Researcher: The starting design is an antibody Fv against a periplasmic or exported protein from Proteus, possibly a single domain of it.

The target sequence is: MRRFLLAGMLMVFSFQAFSASLSTVSKLQFGDEWPFTREEVMLNCRADGAWFVINPATLVQYPLNDIAMTQMKSGKVNAQLIDVILLADPNDPEKKKSVEAIQSAFKLLCDKN

The starting heavy and light chains are: VH: QVQLQESGAEVMKPGASVKISCKATGYTFTNGYIEWVKQRPGHGLEWIGEINTNSGSTYYNEKFKGKATFTADTSSNTAYMQLSSLTSEDSAVYYCARFYGPNQYWGQGTTLTVSS VL: DIELTQSPATLSVTPGDSVSLSCRASQSIKNFLHWYQQKSHESPRLLIKYAKELESGIPSRFSGSGSGTDFTLSINSVETEDFGMYFCQQVYPDQPTFGGGTKLEIK

In silico complex, binder last:
């Protein structure tokens, strides 16, 4: 009794290309709520739920939510604290401007199944 | 394959202006930025600035404000840098580049010579 | 602006020698430093990211080390194809800056 336990079956990996333009946000869109020293940045919504701001001139990424912050602190990704690209708070120069307007826009862009 | 093809070498007089082109192929031109870099012997490489090829938005190194002007033509997939009021200090090799994800793509360089 | 100082300006070696190239930053840039190679008549080529991450396709004889202000590119057993210019680049603040370069030439 001979059993053929191994078929020469190749596992085919289908890579679905999810083609999307880089999301870009600018000071013009946010007016006085714009918190960044640069007037334009890129946004990246990662599939694992991490949110990053990206400087297009350096490709350095900056964590914008707790998931991204944890990935930076654990060394999973190379990233830098977002404070280094934030403008000072006009009402308190020892504080940085809030990122809440950016986070709200990010949530709307990143809410996908 | 992503390729950036720059225009040919230029010889210019002081006080003139020159326009260097960077034609992109092998990717969606309006997806990202084009960077411009200056290289002089003995001075290394200097980042001049960048243009968002979708919106036309520009960001310049302060040293090059008033010297360099970026434009992009989406119908020909070509980025341009104009240098004005040329001096001998503008003699250099100029690169266009695309920094995207893990990859960098560089043009072949355009040599500019400014002499009287 | 963050200044990068590369030394030596020129390094003359025989193929098979091991060498180290230095890059010093004017203030801490943590690990936000890249290394580039530029051969004669070619555009720059990225070798190492974030002080020590070797780019895909770069030979393992290249390595990077350092953090903060002092960084080193090491080439273990230089090959004839390695001669050329080497630049460091910082990416810590809003815009990148480069060092003046080290020329690696045959003795």
């Amino acid at each position: 009794m001979r059993r053929f336990l191994l078929a020469g079956m190749l596992m085919v990996f289908s890579f679905q290309a999810f083609s999307a333009s880089l999301s870009t946000v600018s000071k013009l869109q946010f007016g006085d709520e714009w918190p960044f020293t640069r007037e334009e940045v890129m946004l990246n919504c990662r599939a694992d739920g991490a949110w990053f701001v990206i400087n297009p001139a350096t490709l350095v990424q900056y964590p914008l939510n707790d998931i991204a912050m944890t990935q930076m602190k654990s060394g999973k990704v190379n990233a830098q604290l977002i404070d280094v690209i934030l403008l000072a708070d006009p009402n308190d120069p020892e504080k940085k401007k809030s990122v809440e307007a950016i986070q709200s826009a990010f949530k709307l862009l990143c809410d996908k199944n | 394959q992503v390729q950036l093809q720059e225009s040919g070498a230029e010889v210019m007089k002081p006080g003139a202006s020159v326009k260097i082109s960077c034609k992109a192929t092998g990717y969606t031109f309006t997806n990202g930025y084009i960077e411009w870099v200056k290289q002089r012997p003995g001075h290394g490489l200097e980042w001049i600035g960048e243009i968002n090829t979708n919106s036309g938005s520009t960001y310049y190194n302060e040293k090059f404000k008033g010297k360099a002007t970026f434009t992009a033509d989406t119908s020909s997939n070509t980025a341009y840098m104009q240098l004005s009021s040329l001096t001998s200090e503008d003699s250099a090799v100029y690169y266009c580049a695309r920094f995207y994800g893990p990859n960098q793509y560089w043009g072949q360089g355009t040599t500019l010579t400014v002499s009287s | 602006d963050i200044e990068l100082t590369q030394s030596p300006a020129t390094l003359s070696v025989t193929p098979g020698d091991s060498v180290s190239l230095s890059c010093r930053a004017s203030q801490s840039i943590k690990n936000f430093l890249h290394w580039y190679q530029q051969k004669s008549h070619e555009s720059p080529r990225l070798l190492i990211k974030y002080a020590k991450e070797l780019e895909s396709g770069i030979p393992s004889r290249f390595s990077g080390s350092g953090s903060g202000t002092d960084f080193t590119l090491s080439i273990n057993s230089v090959e004839t194809e390695d001669f050329g210019m080497y630049f460091c680049q910082q990416v810590y603040p809003d815009q990148p800056t480069f060092g003046g370069g080290t020329k690696l030439e045959i003795k």

How does the antibody sit?

Modeller: All structures and outcomes here are computed, and none has been tested experimentally. Numbering is sequential along each chain, rather than by an antibody scheme. Heavy Tyr33, Asn52 and Ser57 hydrogen-bond to target Glu40, and heavy Glu50 forms a salt bridge with target Arg38. The target's Pro56 to Val60 stretch lies against both chains. Light Asn31, Tyr50 and Glu53 gather around target Asn78, with light Phe32 and Tyr92 against target Gln80.

Researcher: What happens with phenylalanine in place of heavy Tyr33, in CDR-H1?

Modeller: The calculation disfavors it. The ring still lies against target Met42 and Pro56 and also meets Thr24, but without a hydroxyl it cannot hydrogen-bond to Glu40. Heavy Glu50 also loses its hold on target Pro56 and Ala57.

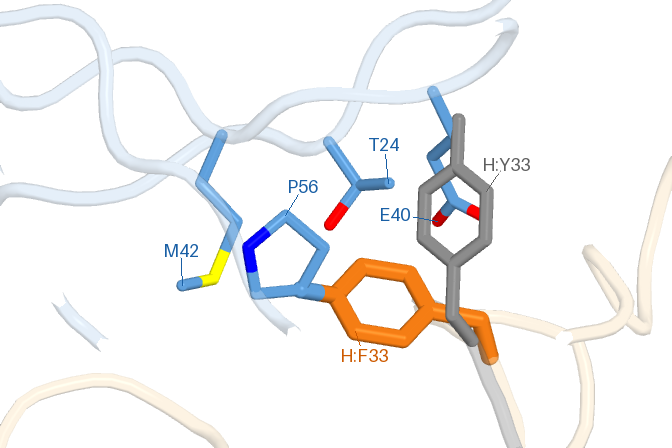
Phenylalanine in place of heavy Tyr33 near target Thr24, Glu40, Met42 and Pro56, with the old side chain gray, the new one orange and target residues blue. These views use one predicted model apiece and draw its polar contacts as dashes; the text counts only contacts that most of the models share.

Researcher: And methionine in place of light Glu53, in CDR-L2?

Modeller: The modelled interface deteriorates. Glutamate accepts a hydrogen bond from target Asn78, whereas methionine hardly reaches it. That exchange probably gives up a polar partner for almost no packing.

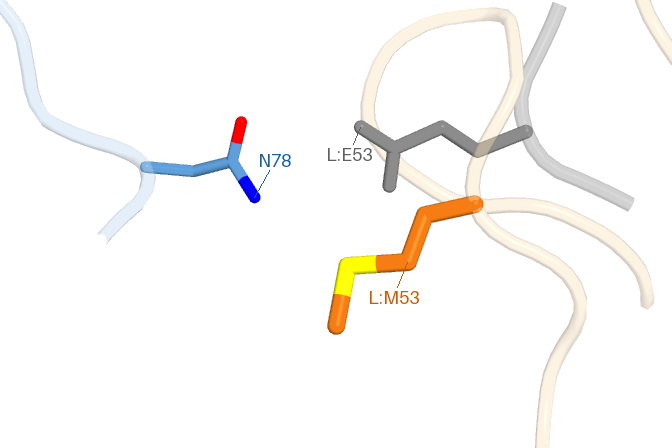
Methionine in place of light Glu53, with target Asn78.

Researcher: What about glutamine in place of light Tyr50, in the same loop?

Modeller: It is predicted to impair binding. Tyrosine rests against target Asn78, while glutamine hydrogen-bonds to both Asn78 and Gln80. However, the pose shifts, and although other contacts form, heavy Glu50 lets go of target Pro56 and Ala57. The new bonds apparently do not repay the rearrangement.

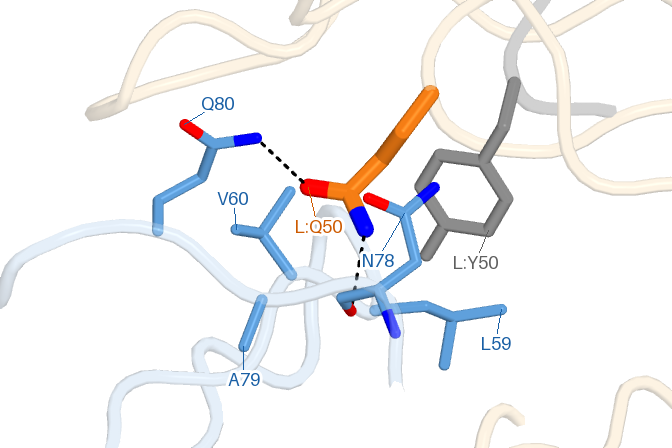
Glutamine in place of light Tyr50, with target Val60, Asn78 and Gln80.

Researcher: How does proline in place of light Tyr92, in CDR-L3, fare?

Modeller: It is strongly disfavored by the calculation. Tyrosine lies against target Gln80, but the variant has no reliable pose from which to read contacts. Proline removes the aromatic ring and restricts the backbone, and either could matter.

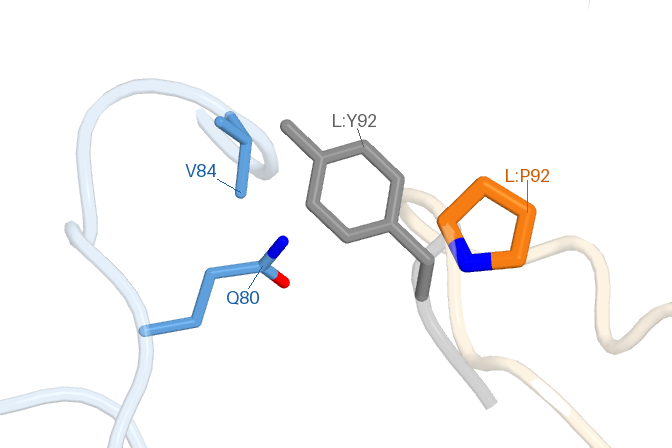
Proline in place of light Tyr92, with target Gln80 and Val84.

Researcher: Next door, what does serine in place of light Val91 do?

Modeller: The modelled interface deteriorates. Valine touches target Thr58 and Val60, and serine keeps only Thr58. A small polar group seems a poor substitute beside the hydrophobic Val60.

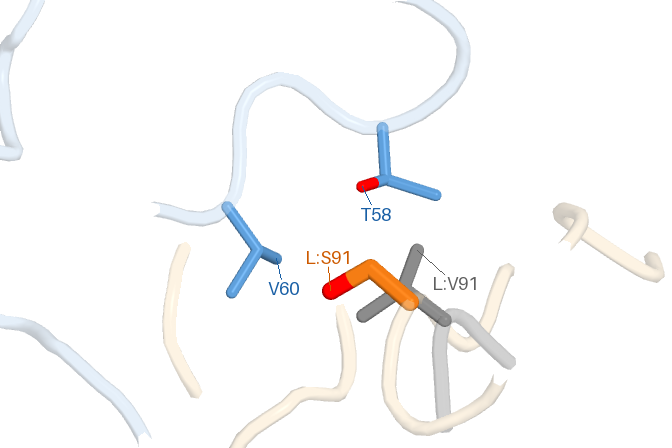
Serine in place of light Val91, with target Thr58 and Val60.

Researcher: What comes of phenylalanine in place of light Tyr50?

Modeller: It is predicted to impair binding greatly, and the antibody's placement becomes uncertain. Only the hydroxyl is removed, yet tyrosine's contact with target Asn78 is packing rather than a hydrogen bond, so the contacts do not explain so large an effect.

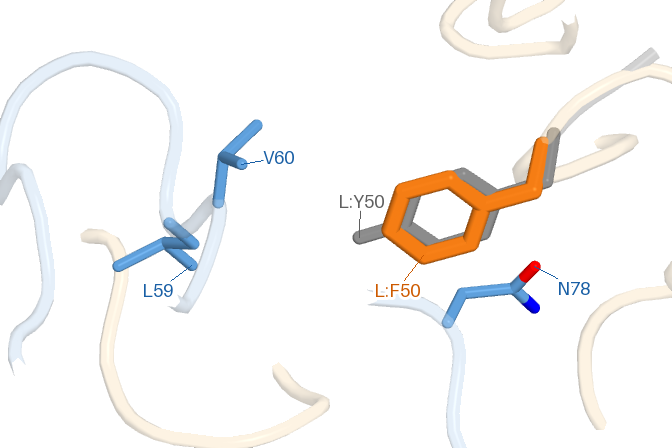
Phenylalanine in place of light Tyr50, with target Leu59, Val60 and Asn78.

Researcher: And proline in place of heavy Ser57, in CDR-H2?

Modeller: This variant is disfavored. Serine's hydrogen bond to target Glu40 gives way to simple packing, and a new backbone bond from light Pro93 to target Tyr62 does not rescue it. Proline may constrain the loop while offering too little surface to replace the lost bond.

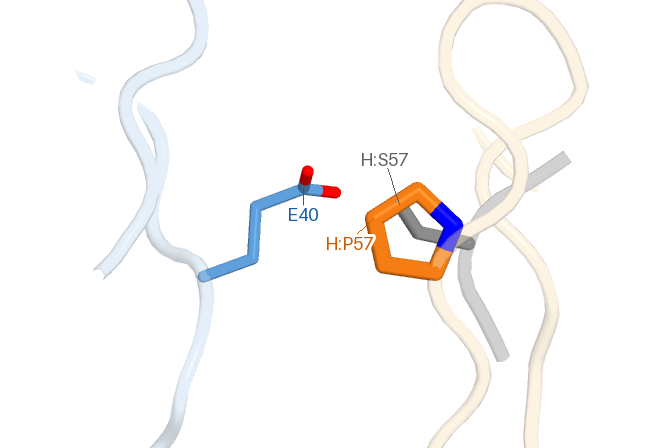
Proline in place of heavy Ser57, with target Glu40.

Researcher: What about glycine in place of light Pro93, in CDR-L3?

Modeller: The modelled interface improves greatly, and this variant becomes the working design. Proline only grazes target Asn55, Thr58 and Tyr62, and glycine only grazes the first two, so direct contacts do not account for the gain. A more flexible backbone may let the neighbors, light Tyr92 and Asp94, settle better.

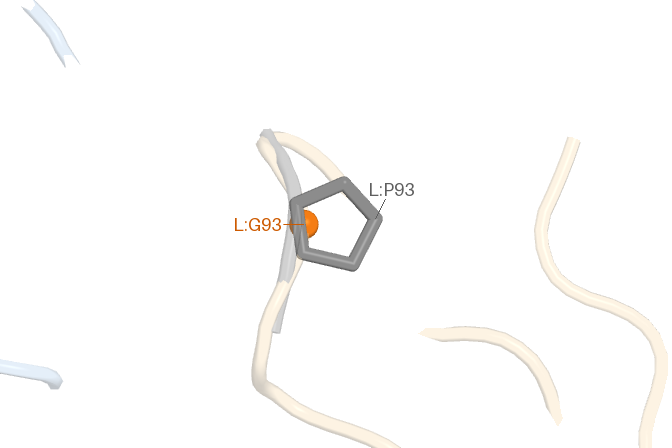
Glycine in place of light Pro93, with no target residue close enough to be drawn.

Researcher: With that glycine kept, how does phenylalanine in place of heavy Ser57 do?

Modeller: It is favored by the calculation and joins the working design. The ring gives up serine's hydrogen bond but lies across target Glu39 and Glu40, whose side chains offer nonpolar carbon as well as charge. Heavy Ser55 now hydrogen-bonds to Glu40, and light Asp94 gains a salt bridge and a backbone hydrogen bond with target Arg38. Broader packing with Glu40 still satisfied plausibly explains the gain.

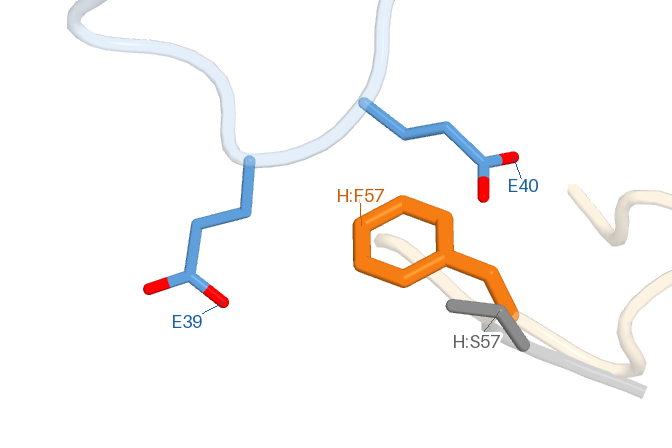
Phenylalanine in place of heavy Ser57, with target Glu39 and Glu40.

Researcher: On this background, what does glutamine in place of light Tyr50 give?

Modeller: The modelled interface deteriorates sharply. Glutamine still touches target Asn78, but makes no hydrogen bonds to the target this time. Light Glu53 loses its bond to Asn78, and light Asp94 its backbone bond to target Arg38. The tyrosine may help hold the surrounding contacts in position.

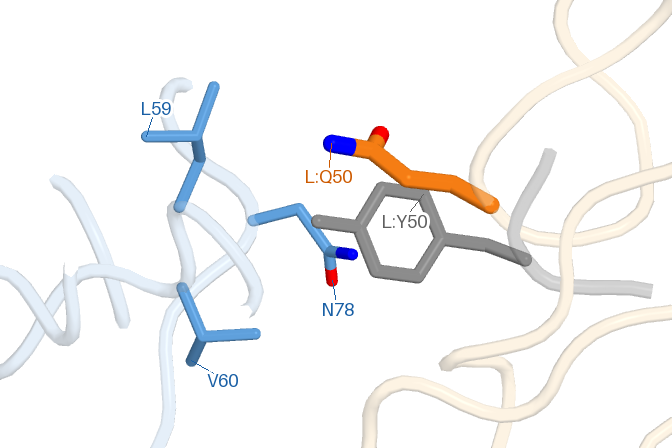
Glutamine in place of light Tyr50, with target Leu59, Val60 and Asn78.

Researcher: And aspartate in place of light Gly93?

Modeller: The calculation disfavors the substitution. Like glycine, aspartate only brushes target Asn55 and Thr58, but neighboring light Asp94 loses its salt bridge and backbone bond to target Arg38. This fits the idea that position 93 acts through loop shape, though adjacent negative charges could also interfere.

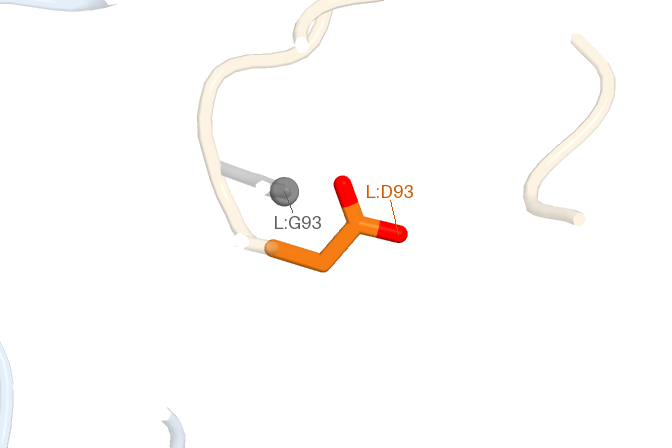
Aspartate in place of light Gly93, with no target residue close enough to be drawn.

Researcher: What happens with histidine in place of heavy Tyr33?

Modeller: It is predicted to impair binding severely. Histidine keeps the hydrogen bond to target Glu40 and the contact with Pro56, but its smaller ring loses Thr24 and Met42, both of which tyrosine covers in the working design. The hydrogen bond alone appears insufficient.

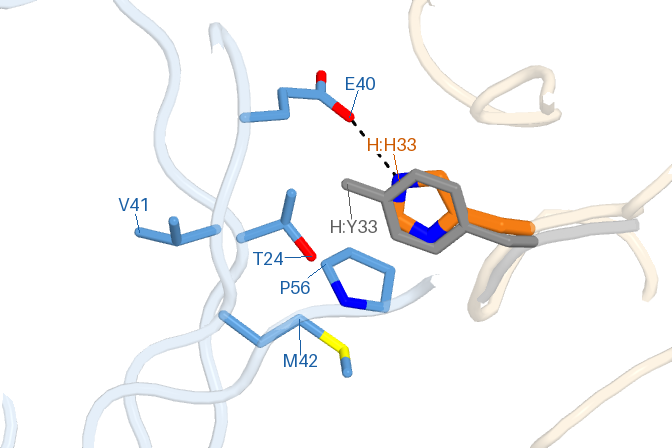
Histidine in place of heavy Tyr33, with target Thr24, Glu40, Met42 and Pro56.

Researcher: How about glycine in place of heavy Asn54, in CDR-H2?

Modeller: The modelled interface is essentially unchanged. Neither residue makes a persistent contact with the target, which probably explains the indifference. The working design keeps asparagine.

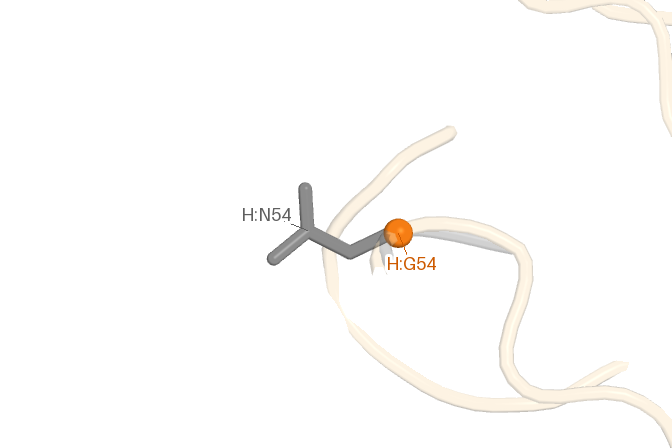
Glycine in place of heavy Asn54, with no target residue close enough to be drawn.

Researcher: What does arginine in place of heavy Phe57 do?

Modeller: It is disfavored by the calculation. Arginine forms a salt bridge with target Glu39 and still touches Glu40, but heavy Ser55 loses its bond to Glu40 and heavy Asn52 its packing there. Light Asn31 also releases target Asn78, while light Asp94 gains a bond to Thr37. Matching the charge seems worth less than the arrangement the aromatic ring supports.

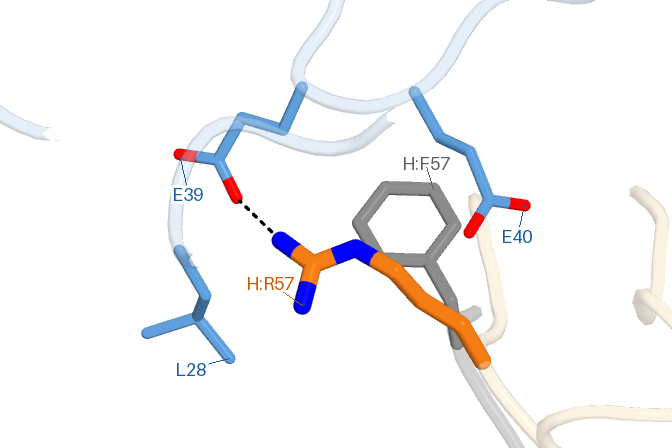
Arginine in place of heavy Phe57, with target Leu28, Glu39 and Glu40.

Researcher: And valine in place of light Tyr50?

Modeller: The calculation strongly disfavors it. The short side chain scarcely reaches target Asn78. Light Asn31 loses its bond there, and light Asp94 its salt bridge and backbone bond to target Arg38. New contacts with target Leu22 and Thr37 do not compensate. Considering glutamine and phenylalanine too, the site seems to need both tyrosine's ring and its polar tip.

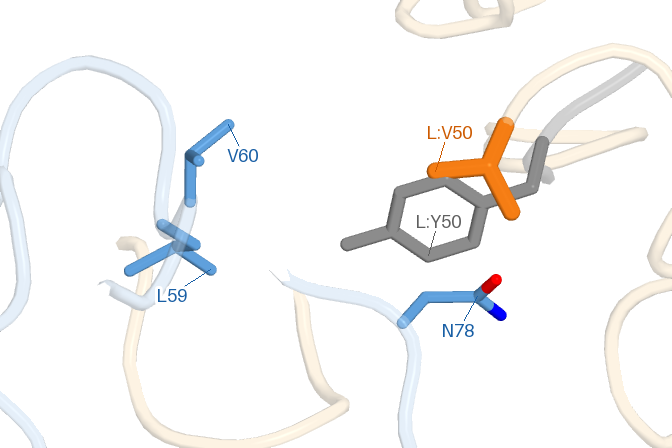
Valine in place of light Tyr50, with target Leu59, Val60 and Asn78.

Researcher: How does phenylalanine in place of heavy Tyr33 fare in the current working design?

Modeller: The modelled interface deteriorates markedly. Packing against target Thr24, Met42 and Pro56 survives, but the hydrogen bond to Glu40 goes. So do the bonds from heavy Ser55 to Glu40 and from heavy Glu50 to the target's Ala57 backbone, despite extra packing elsewhere. Read alongside histidine, this suggests the position needs a large ring and a hydrogen-bond donor together.

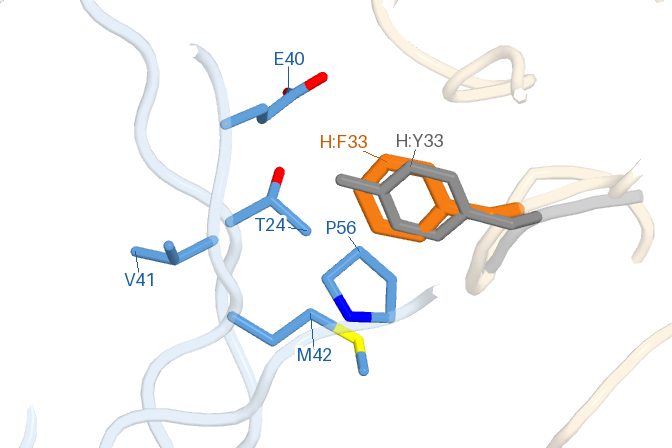
Phenylalanine in place of heavy Tyr33, with target Thr24, Glu40, Met42 and Pro56.

Researcher: Which design comes out best overall?

Modeller: The one carrying glycine in place of light Pro93 and phenylalanine in place of heavy Ser57. It is predicted to bind far better than the start, and its interface is modelled with confidence.

Its sequences are: VH: QVQLQESGAEVMKPGASVKISCKATGYTFTNGYIEWVKQRPGHGLEWIGEINTNSGFTYYNEKFKGKATFTADTSSNTAYMQLSSLTSEDSAVYYCARFYGPNQYWGQGTTLTVSS VL: DIELTQSPATLSVTPGDSVSLSCRASQSIKNFLHWYQQKSHESPRLLIKYAKELESGIPSRFSGSGSGTDFTLSINSVETEDFGMYFCQQVYGDQPTFGGGTKLEIK

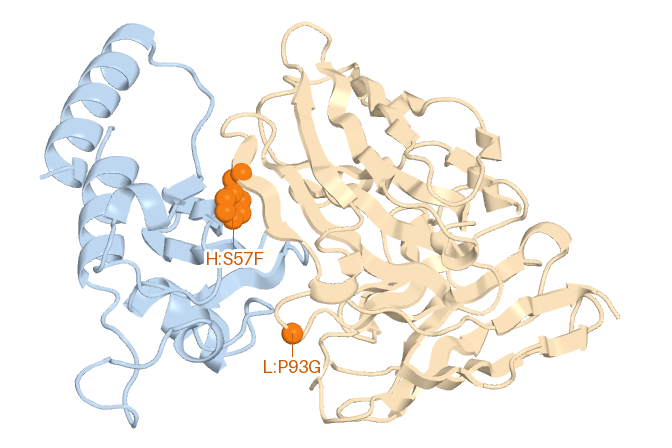
The final complex, with the target pale blue, the antibody pale orange and the side chains that differ from the start as orange spheres.

Researcher: So what does this target want from a binder?

Modeller: The predictions favor hydrogen-bond donors around target Glu40, supplied by heavy Tyr33, Asn52 and Ser55, with the tyrosine also covering target Met42 and Pro56. They favor an aromatic ring at heavy 57, across target Glu39 and Glu40, over serine, proline or arginine. Target Arg38 pairs with the acidic heavy Glu50 and light Asp94, apparently helped by glycine at light 93. On the light chain, the preferences are hydrophobic Val91 against target Val60, Tyr92 against Gln80, and Tyr50 with polar Glu53 at Asn78.

The predictions argue against replacing heavy Tyr33 or light Tyr50, even with phenylalanine, against proline at light 92 or 93, and against gaining a local hydrogen bond or salt bridge at the expense of the surrounding contacts.